# Designing a two-helix minibinder against a *Gemmata* carboxypeptidase regulatory-like domain-containing protein

## The starting interface

The target is a carboxypeptidase regulatory-like domain-containing protein from *Gemmata*; the sequence used may be one domain of it. The binder is a 63-residue minibinder in which two helices are joined by a loop. Every structure here, and every change in binding, is a structure-prediction model's judgement of the interface; nothing is measured at the bench.

Target sequence: MGHRFSGPLRRALGLLLLASLGPLASGCGGGDAVEVKKVTGRVTYKGEPLGGALVMFKPKGGSRVASGTTNPDGSFELVTSGATRNGAMPGDYDVLISKVVEVDAKGNVVEPAKQEYSPTARQERTKQKSVIPEKYNNPKAPLLSATVTDKGNTFTFELTD

Starting binder sequence: SEYKRHKQEFIKMMAEMAKKLIDRVKEEKKTGGPLAGVSLDQLYYALIKFMQRQLPAFDRAMQ

Co-folded model of the target and the binder:
């Protein structure tokens, strides 16, 4: 019956399970805790708060990726994988910002589906469109940067066309 | 606040998956493995787009 479980696939699944359980086993306060500093900020586009955007702090060096989403007032707070507190590791980052919305065939924005709504037309006629210029999420030519230090990590990003 | 906490946890989960993939690619660039030819810039681009696309789906699932 060994042929029912191909060796490479079974080992890959086993390694994934062990990898996913490893952070939980280390989460009881071991020396592997990732130290972060609180990072907050605000994003505007053409002078208006940009809500619902994804903000990614892409490390330039040995840091980890930090990410967050903006609230309707444009404010955000970052989180980092492996950290027990919200924040980002100290270091230099390129900052990438992305926001997409769904649009119908005429280009009108379709409201996100909510409970009890029937969004069937959305699946057949909607496309995703970037709300801000794509230059703000281009990692090969980043326009925005930030340096996370011991304190005072509050950043404002004013996006334009 | 329960919605905000769950959303932050979802973003953190996606960031963990992204970190594992980035680390795998970086390691294979050192060792010459199958992923050594993957552009890190293109990988970051794909990851930010992927993560942004999951936010509406998360919002619907929190119904």
């Amino acid at each position: 019956m060994g042929h029912r479980f191909s060796g490479p696939l079974r080992r890959a699944l086993g390694l994934l399970l062990l990898a996913s359980l490893g952070p939980l086993a280390s989460g009881c306060g071991g020396g592997d805790a990732v130290e972060v500093k609180k990072v907050t900020g605000r994003v505007t586009y053409k002078g208006e708060p940009l809500g619902g955007a994804l903000v990614m702090f892409k490390p330039k060096g040995g840091s980890r990726v930090a990410s967050g989403t903006t609230n309707p007032d444009g404010s955000f707070e970052l989180v980092t994988s492996g950290a027990t507190r919200n924040g980002a590791m100290p270091g230099d980052y390129d900052v990438l910002i992305s926001k997409v919305v769904e649009v119908d065939a005429k280009g009108n924005v379709v409201e996100p589906a909510k409970q009890e709504y029937s969004p069937t037309a959305r699946q057949e006629r909607t496309k995703q469109k970037s709300v801000i210029p794509e230059k703000y999420n281009n990692p090969k030519a980043p326009l925005l940067s930030a340096t996370v230090t011991d304190k005072g990590n509050t950043f404002t990003f004013e996006l334009t066309d | 606040s329960e919605y905000k906490r769950h959303k932050q946890e979802f973003i953190k989960m996606m960031a963990e998956m992204a970190k594992k993939l980035i680390d795998r690619v970086k390691e294979e660039k050192k060792t010459g493995g199958p992923l050594a030819g993957v552009s890190l810039d293109q990988l970051y681009y794909a990851l930010i787009k992927f993560m942004q696309r999951q936010l509406p789906a998360f919002d619907r699932a929190m119904q």

Helix 1 of the binder lies along target strands and loops. Its Ile11 rests against the target's Ser67, Thr69 and Val79, Lys12 hydrogen-bonds through its side chain to the backbone of Ala83, and Glu16 sits on Ser81. Lys19 lies beside the target's Arg64, a pairing of like charges. Helix 2 covers a greasier surface: Ile48 touches Leu54, Met56, Leu96, Ser98 and Asn137, while Tyr44 covers Lys58, Val65 and Pro139. At the edges, binder Asp41 forms a salt bridge with Lys58, Lys49 forms one with Glu134, and Arg53 hydrogen-bonds to Gln128.

## Ser81, the glycine loop and Arg64

The first candidate carries the mutations E16R, R60Q and Q63E. Glu16 sits against the target's Ser81, whereas Arg60 and Gln63, near the end of the binder, only graze the target around Ala113. The candidate ranks worse, and the starting design is kept. Arg16 makes only light contact with Ala25, Cys28 and Ser81, Gln60 still grazes Ala113, Glu63 touches nothing steadily, and Lys12 loses its bond to Ala83. Placing a positive charge near the target's Arg64 may contribute, though the three mutations are not separated.

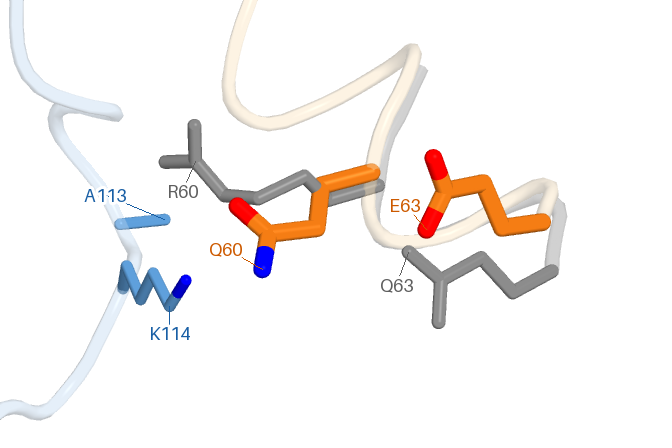
Close-up of R60Q and Q63E near the target's Ala113 and Lys114, with the old side chains in gray, the new ones in orange and the target's residues in blue; the old binder is laid onto the new pose. Dashes in these pictures mark polar contacts in a single prediction; only those that persist from model to model count as bonds in the text.

The next candidate has one mutation, K26R, towards the end of helix 1, where Lys26 has no steady contact. It is predicted to bind more tightly and becomes the best design so far. Arg26 now hydrogen-bonds through its side chain to the backbone of the target's Gly62, and nearby Ile22 and Asp23 both engage Ser63. Arginine keeps lysine's positive charge but has more hydrogen-bonding groups, which probably helps it hold this loop.

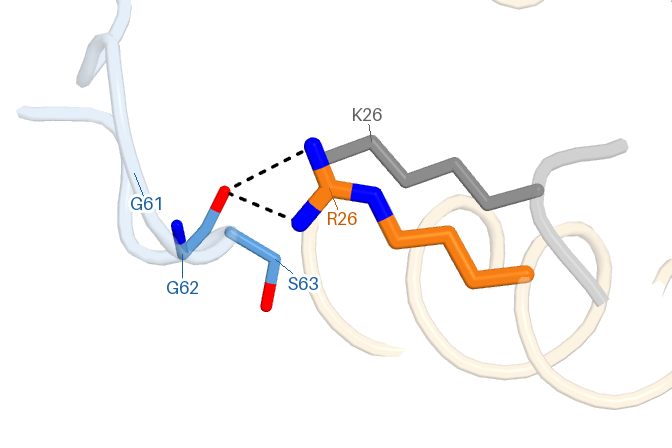
Close-up of K26R beside the target's Gly61, Gly62 and Ser63.

M17Y, K19I and R53N come together in the following candidate. Met17 rests on the target's Ser20, Lys19 on Ser63 and Arg64, and Arg53 on Gln128. The modelled interaction gets much weaker, so the K26R design stays. Tyr17 now meets the target's Leu17, Ile19 touches Arg64 and Val65, and Asn53 hydrogen-bonds to Gln128. Elsewhere, Lys7, Gln8 and Ile22 lose contacts with Thr69, Val79 and Ser63. The bulkier Tyr17 may disturb helix 1, but no single mutation can be blamed.

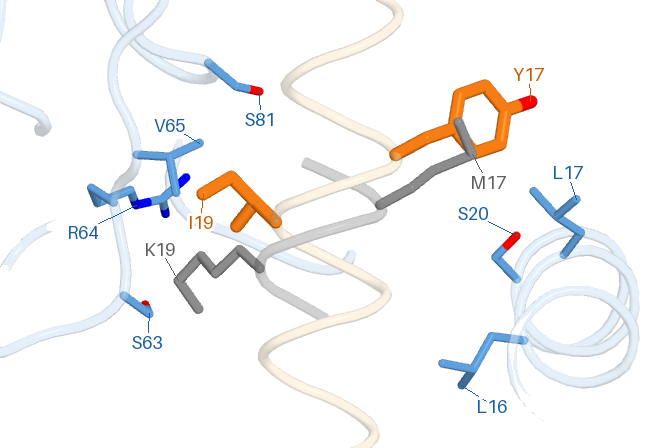
Close-up of K19I and M17Y with the target's Leu16, Leu17, Ser20, Ser63, Arg64, Val65 and Ser81.

## The hydrophobic strands and the outer edges

I48L changes the centre of helix 2, where Ile48 touches the target's Leu54, Met56, Leu96 and Ser98. The candidate ranks about level with the best design so far and is not carried forward. Leu48 keeps Leu54, Met56 and Ser98, exchanging Leu96 for Asn137. Leucine and isoleucine are similar in size and equally greasy, which fits the even result.

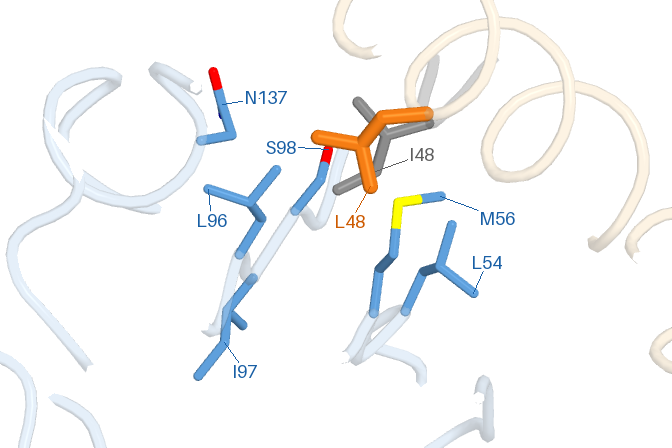
Close-up of I48L among the target's Leu54, Met56, Leu96, Ile97, Ser98 and Asn137.

R24K and L35F test the periphery. Arg24, on helix 1, touches the target's Leu15; Leu35, in the connecting loop, touches Arg11 and Ala12. Predicted binding is essentially unchanged, and the best design so far stands. Lys24 has no steady contact, while Phe35 keeps both of its partners and adds Leu15. The larger aromatic ring may offset the contact lost at position 24.

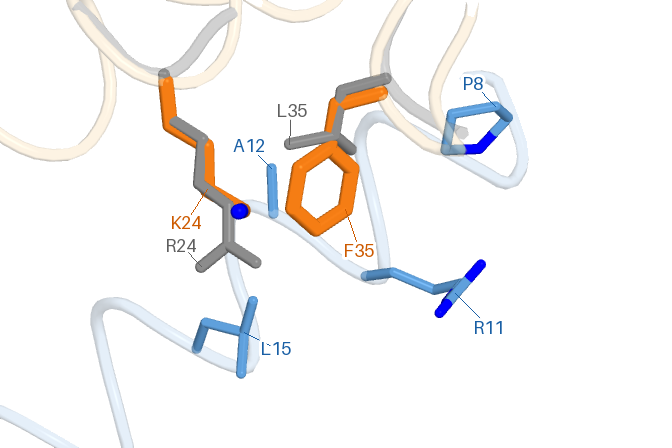
Close-up of L35F and R24K near the target's Pro8, Arg11, Ala12 and Leu15.

Another candidate combines D41E, I48Y and R60M. Asp41 lies against the target's Pro139 and Lys140, Ile48 occupies the hydrophobic strands, and Arg60 touches Pro112. This candidate is predicted to bind far more weakly, and it is set aside. The model settles on no reliable arrangement, so new contacts cannot be read. Tyrosine is larger than isoleucine and carries a polar hydroxyl, a likely poor match for position 48, but the other two mutations may matter too.

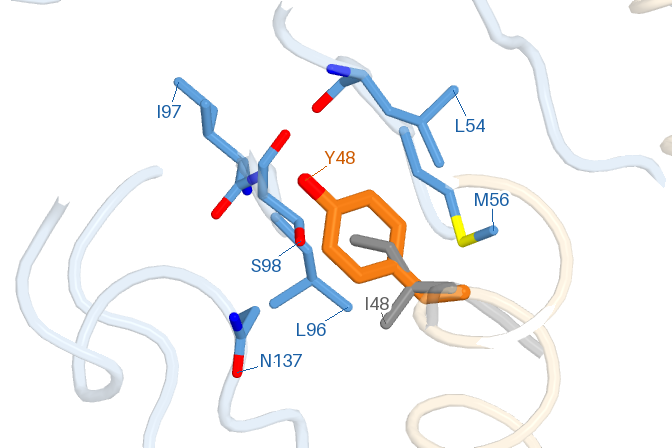
Close-up of I48Y, laid onto the earlier design's pose, with the target's Leu54, Met56, Leu96, Ile97, Ser98 and Asn137.

R24N and R60K return to the two outlying arginines, which touch the target's Leu15 and Pro112 respectively. The candidate ranks worse, leaving the best design so far in place. Asn24 has no steady contact, Lys60 only grazes Pro112, and Ile48 loses Leu54 and Ser98. Since R24K also gave up the Leu15 contact without a net penalty alongside L35F, the weakened hold at position 60 may matter more, although this is not isolated.

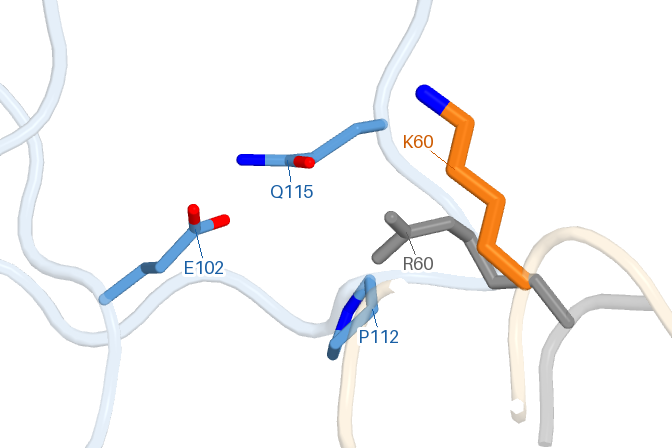
Close-up of R60K near the target's Glu102, Pro112 and Gln115.

I48M is tried alone, again replacing the isoleucine on Leu54, Met56, Leu96 and Ser98. The modelled interaction gets weaker, and Ile48 is retained. Met48 actually keeps all four partners and adds Ile97 and Asn137, so the local contacts do not explain the drop. At the far end of the interface, however, Ile22, Asp23 and Arg26 lose their contacts with Ser63 and Gly62, which may account for it.

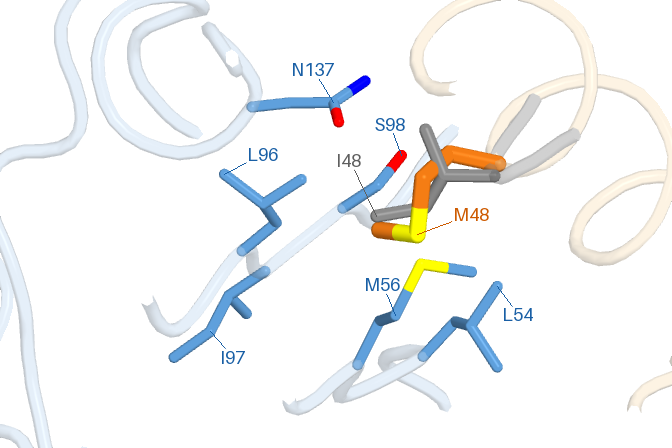
Close-up of I48M among the target's Leu54, Met56, Leu96, Ile97, Ser98 and Asn137.

## Between Arg64 and Lys58

K19H and Y44F alter both helices. Lys19 touches the target's Ser63 and Arg64, and Tyr44 covers Lys58, Val65 and Pro139. The candidate ranks far worse and is not kept. His19 retains only Arg64. Phe44 leaves Pro139 for Met56 and Leu96, and Asp41 gains a salt bridge with Lys58, yet Lys7, Gln8 and Ile22 lose their contacts. Losing the tyrosine's polar hydroxyl may contribute, but the pair is not separated.

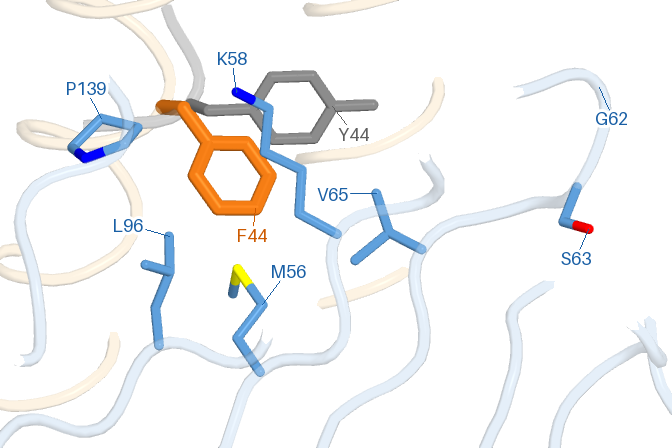
Close-up of Y44F with the target's Met56, Lys58, Gly62, Ser63, Val65, Leu96 and Pro139.

Q8F, I11T and I48E are introduced together. Gln8 touches the target's Val79 and hydrogen-bonds to Asn86, Ile11 rests on Ser67, Gly68, Thr69 and Val79, and Ile48 sits on the hydrophobic strands. Predicted binding falls sharply, and the best design so far is unchanged. No dependable pose emerges. A charged glutamate among Leu54, Met56 and Leu96 is a likely problem, though all three mutations could share in it.

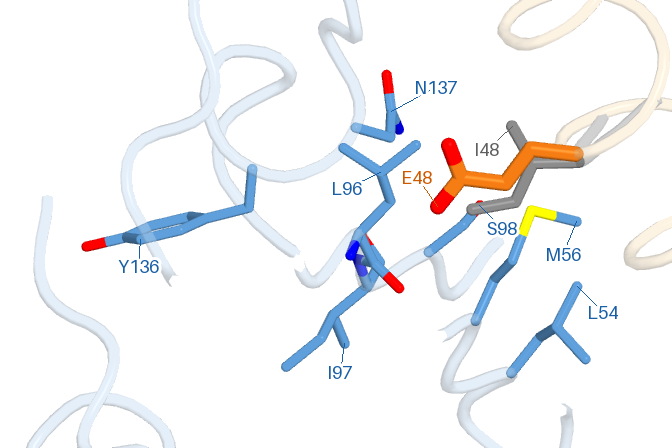
Close-up of I48E, laid onto the earlier design's pose, with the target's Leu54, Met56, Leu96, Ile97, Ser98, Tyr136 and Asn137.

K19E and Y44K revisit the same two positions, with Lys19 beside the target's Arg64 and Tyr44 over Lys58, Val65 and Pro139. This candidate, too, is predicted to bind much more weakly and is dropped. The model again gives no trustworthy pose. Glu19 would offer Arg64 an opposite charge, but Lys44 would bring a like charge towards Lys58, which may outweigh it.

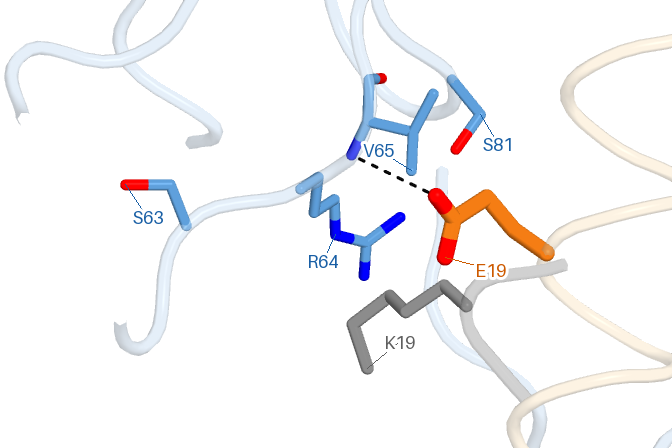
Close-up of K19E near the target's Ser63, Arg64, Val65 and Ser81.

V38W and I48Q pair a loop mutation with one on helix 2. Val38 touches the target's Pro8 and Leu9; Ile48 holds its usual place on Leu54, Met56, Leu96 and Ser98. The candidate ranks worse, so neither mutation is kept. Trp38 finds no steady contact. Gln48 keeps Met56 and Leu96 and hydrogen-bonds through its side chain to the backbone of Asn137, but loses Leu54 and Ser98. A polar side chain probably suits this greasy surface poorly.

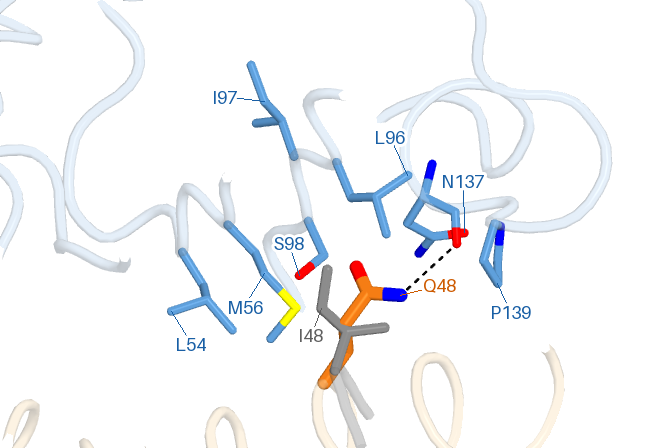
Close-up of I48Q with the target's Leu54, Met56, Leu96, Ile97, Ser98, Asn137 and Pro139.

K12W and R60W place tryptophans on both helices. Lys12 touches the target's Val79 and hydrogen-bonds to the backbone of Ala83, while Arg60 rests on Pro112. The modelled interaction gets far weaker, and the best design so far remains. No reliable pose results. Tryptophan is bulky and lacks lysine's charge, so it may be a poor substitute beside Ala83, but R60W could be equally responsible.

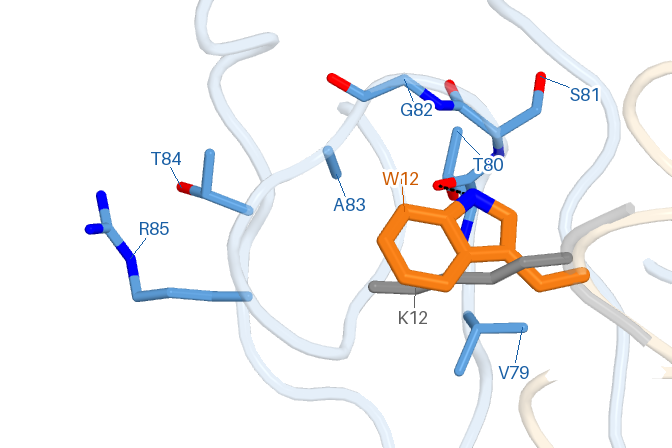
Close-up of K12W with the target's Val79, Thr80, Ser81, Gly82, Ala83, Thr84 and Arg85.

## The Val79–Ser81 strand

Q8E, A15Q and I48L make up the next candidate. Gln8 touches the target's Val79 and hydrogen-bonds to Asn86, Ala15 only grazes Val65 and Ser81, and Ile48 covers the hydrophobic strands. The candidate is predicted to bind far more tightly and becomes the best design so far. Gln15 rests on Val65 and Thr80 and hydrogen-bonds through its side chain to Ser67 and to the backbone of Val79 and Ser81. Glu8 keeps its predecessor's contacts despite lying near Glu77, a like charge. Leu48 trades Leu96 for Asn137, Glu16 gains a salt bridge with Arg64, and Ile11 gives up Ser67, Gly68 and Thr69. Because I48L alone is neutral in the earlier background, the new polar contacts of Gln15 are a likelier source of the gain, though Q8E is not tested separately.

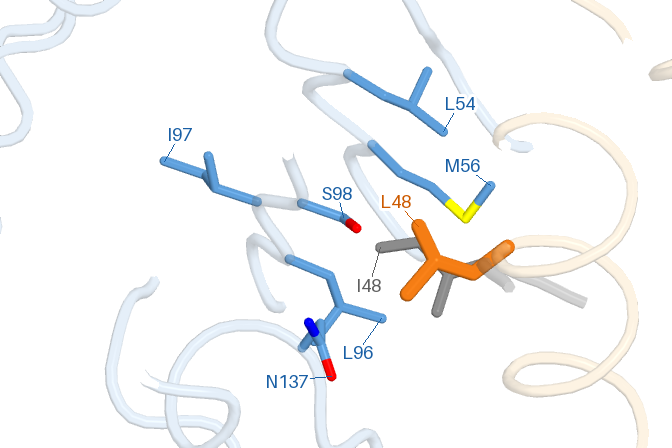
Close-up of I48L among the target's Leu54, Met56, Leu96, Ile97, Ser98 and Asn137.

Q15V, L21V and I22T now alter helix 1. Gln15 has the contacts just described, Leu21 grazes the target's Leu16, and Ile22 touches Ser63. The candidate ranks far worse and is rejected. Val15 still touches Val65, Thr80 and Ser81 but makes no hydrogen bonds, Val21 rests on Leu16, and Thr22 touches nothing steadily. The Glu16–Arg64 salt bridge also disappears. Valine's side chain cannot hydrogen-bond, a probable part of the loss.

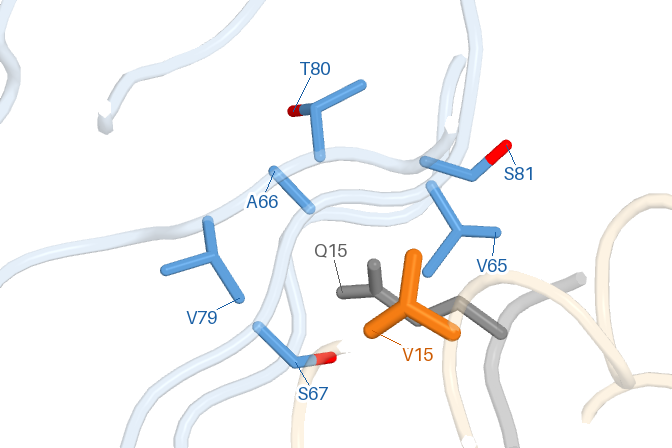
Close-up of Q15V with the target's Val65, Ala66, Ser67, Val79, Thr80 and Ser81.

## The loop around Arg64 and the Pro139 edge

K19D, R26Y and D41Y span both helices. Lys19 touches the target's Ser63 and Arg64, Arg26 hydrogen-bonds to the backbone of Gly62, and Asp41 lies on Pro139 and Lys140. The candidate is predicted to bind more weakly, and the best design so far is retained. Asp19 touches Arg64 without a recognised salt bridge, Tyr26 only grazes Lys60, and Tyr41 keeps Pro139 and Lys140. Glu16 loses its salt bridge with Arg64. Replacing Arg26 removes a hydrogen bond, which may contribute to the combined result.

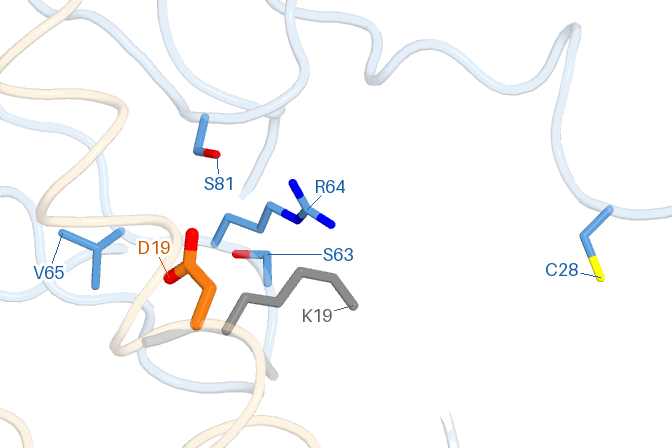
Close-up of K19D near the target's Cys28, Ser63, Arg64, Val65 and Ser81.

D23E, R26A and Y45M follow. Asp23 hydrogen-bonds to the target's Ser63, Arg26 to the backbone of Gly62, and Tyr45 rests on Pro139. The candidate ranks about the same, so the mutations are not adopted. Glu23 and Ala26 have no steady contact, while Met45 stays on Pro139. The binder's pose shifts, and Asp41 forms a salt bridge with Lys58; that attraction between opposite charges may offset the contacts lost near Gly62.

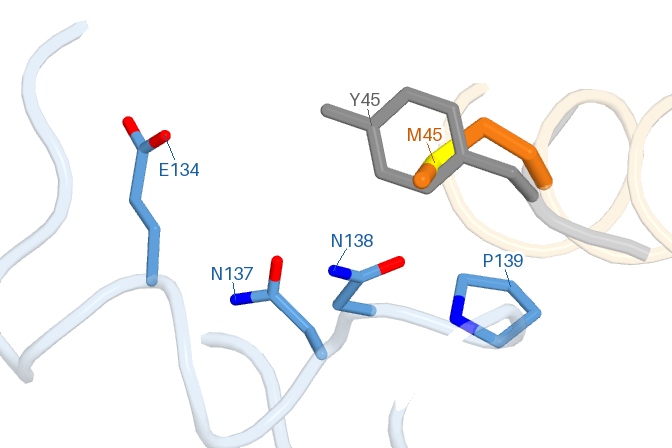
Close-up of Y45M with the target's Glu134, Asn137, Asn138 and Pro139.

## The approaches to Lys140 and Val100

S39D and P56M change two residues without steady contacts: Ser39, in the loop just before helix 2, and Pro56, within that helix. The candidate ranks better and becomes the best design so far. Asp39 forms a salt bridge with the target's Lys140, Met56 rests on Val100, and Gln52 gains a side-chain hydrogen bond to the backbone of Ser98. Leu47 and Met51 lose some contacts with the hydrophobic strands. Opposite charges at Lys140 and a greasy contact at Val100 both plausibly help, but their shares are unknown.

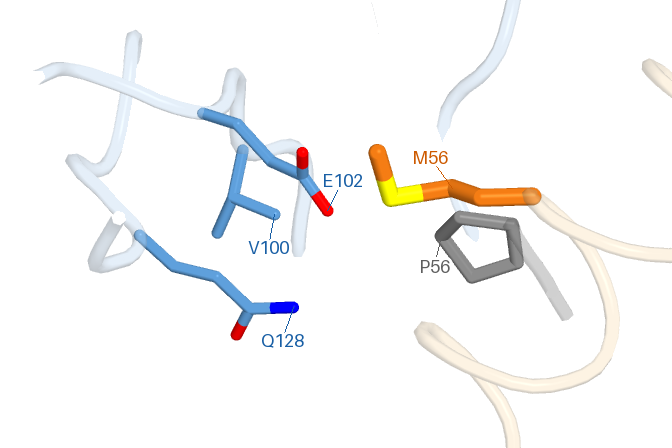
Close-up of P56M near the target's Val100, Glu102 and Gln128.

## The finished interface

This last candidate is the best overall. It combines K26R, Q8E, A15Q, I48L, S39D and P56M, and is predicted to bind far more tightly than the starting design.

Final binder sequence: SEYKRHKEEFIKMMQEMAKKLIDRVREEKKTGGPLAGVDLDQLYYALLKFMQRQLMAFDRAMQ

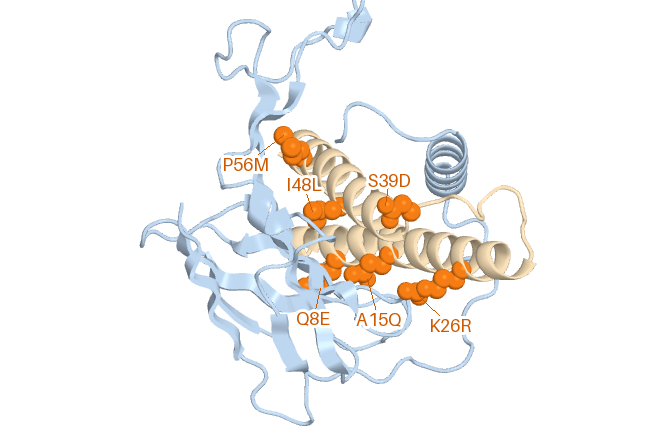
The whole final complex, with the target in pale blue, the binder in pale orange and the side chains that differ from the start shown as orange spheres.

## What this target wants from a binder

The predictions favor a binder whose two helices do different work. Helix 1 needs polar side chains that can reach the Val79–Ser81 strand and its neighbours. Glutamine at position 15 is the clearest example, while valine there appears in a far weaker combination. Lys12, bonded to the backbone of Ala83, and Glu16, near Arg64, also look worth keeping, although their replacements are tested only alongside other mutations.

Position 48 on helix 2 favors a mid-sized, branched, greasy side chain. Isoleucine and leucine rank alike, and methionine alone ranks worse. Glutamine, tyrosine and glutamate appear only in losing combinations. Tyr44 seems valuable over Lys58 and Pro139, but both of its replacements coincide with changes at Lys19.

Lys19 itself is a caution against reading charge too simply: it sits beside Arg64, yet every candidate that replaces it, even with an acid, ranks worse. None tests it alone. Arg60 likewise appears worth leaving, with the same doubt.

At the edges, an acid facing Lys140 and a greasy residue facing Val100 are favored as a pair. Arginine at position 26 helps when introduced alone, but its later loss is tolerated in a combination that shifts the pose. Positions 24, 35 and 45 seem more forgiving. The main things to avoid are charge or excess bulk on the hydrophobic strands, and the loss of hydrogen bonds along Val79–Ser81.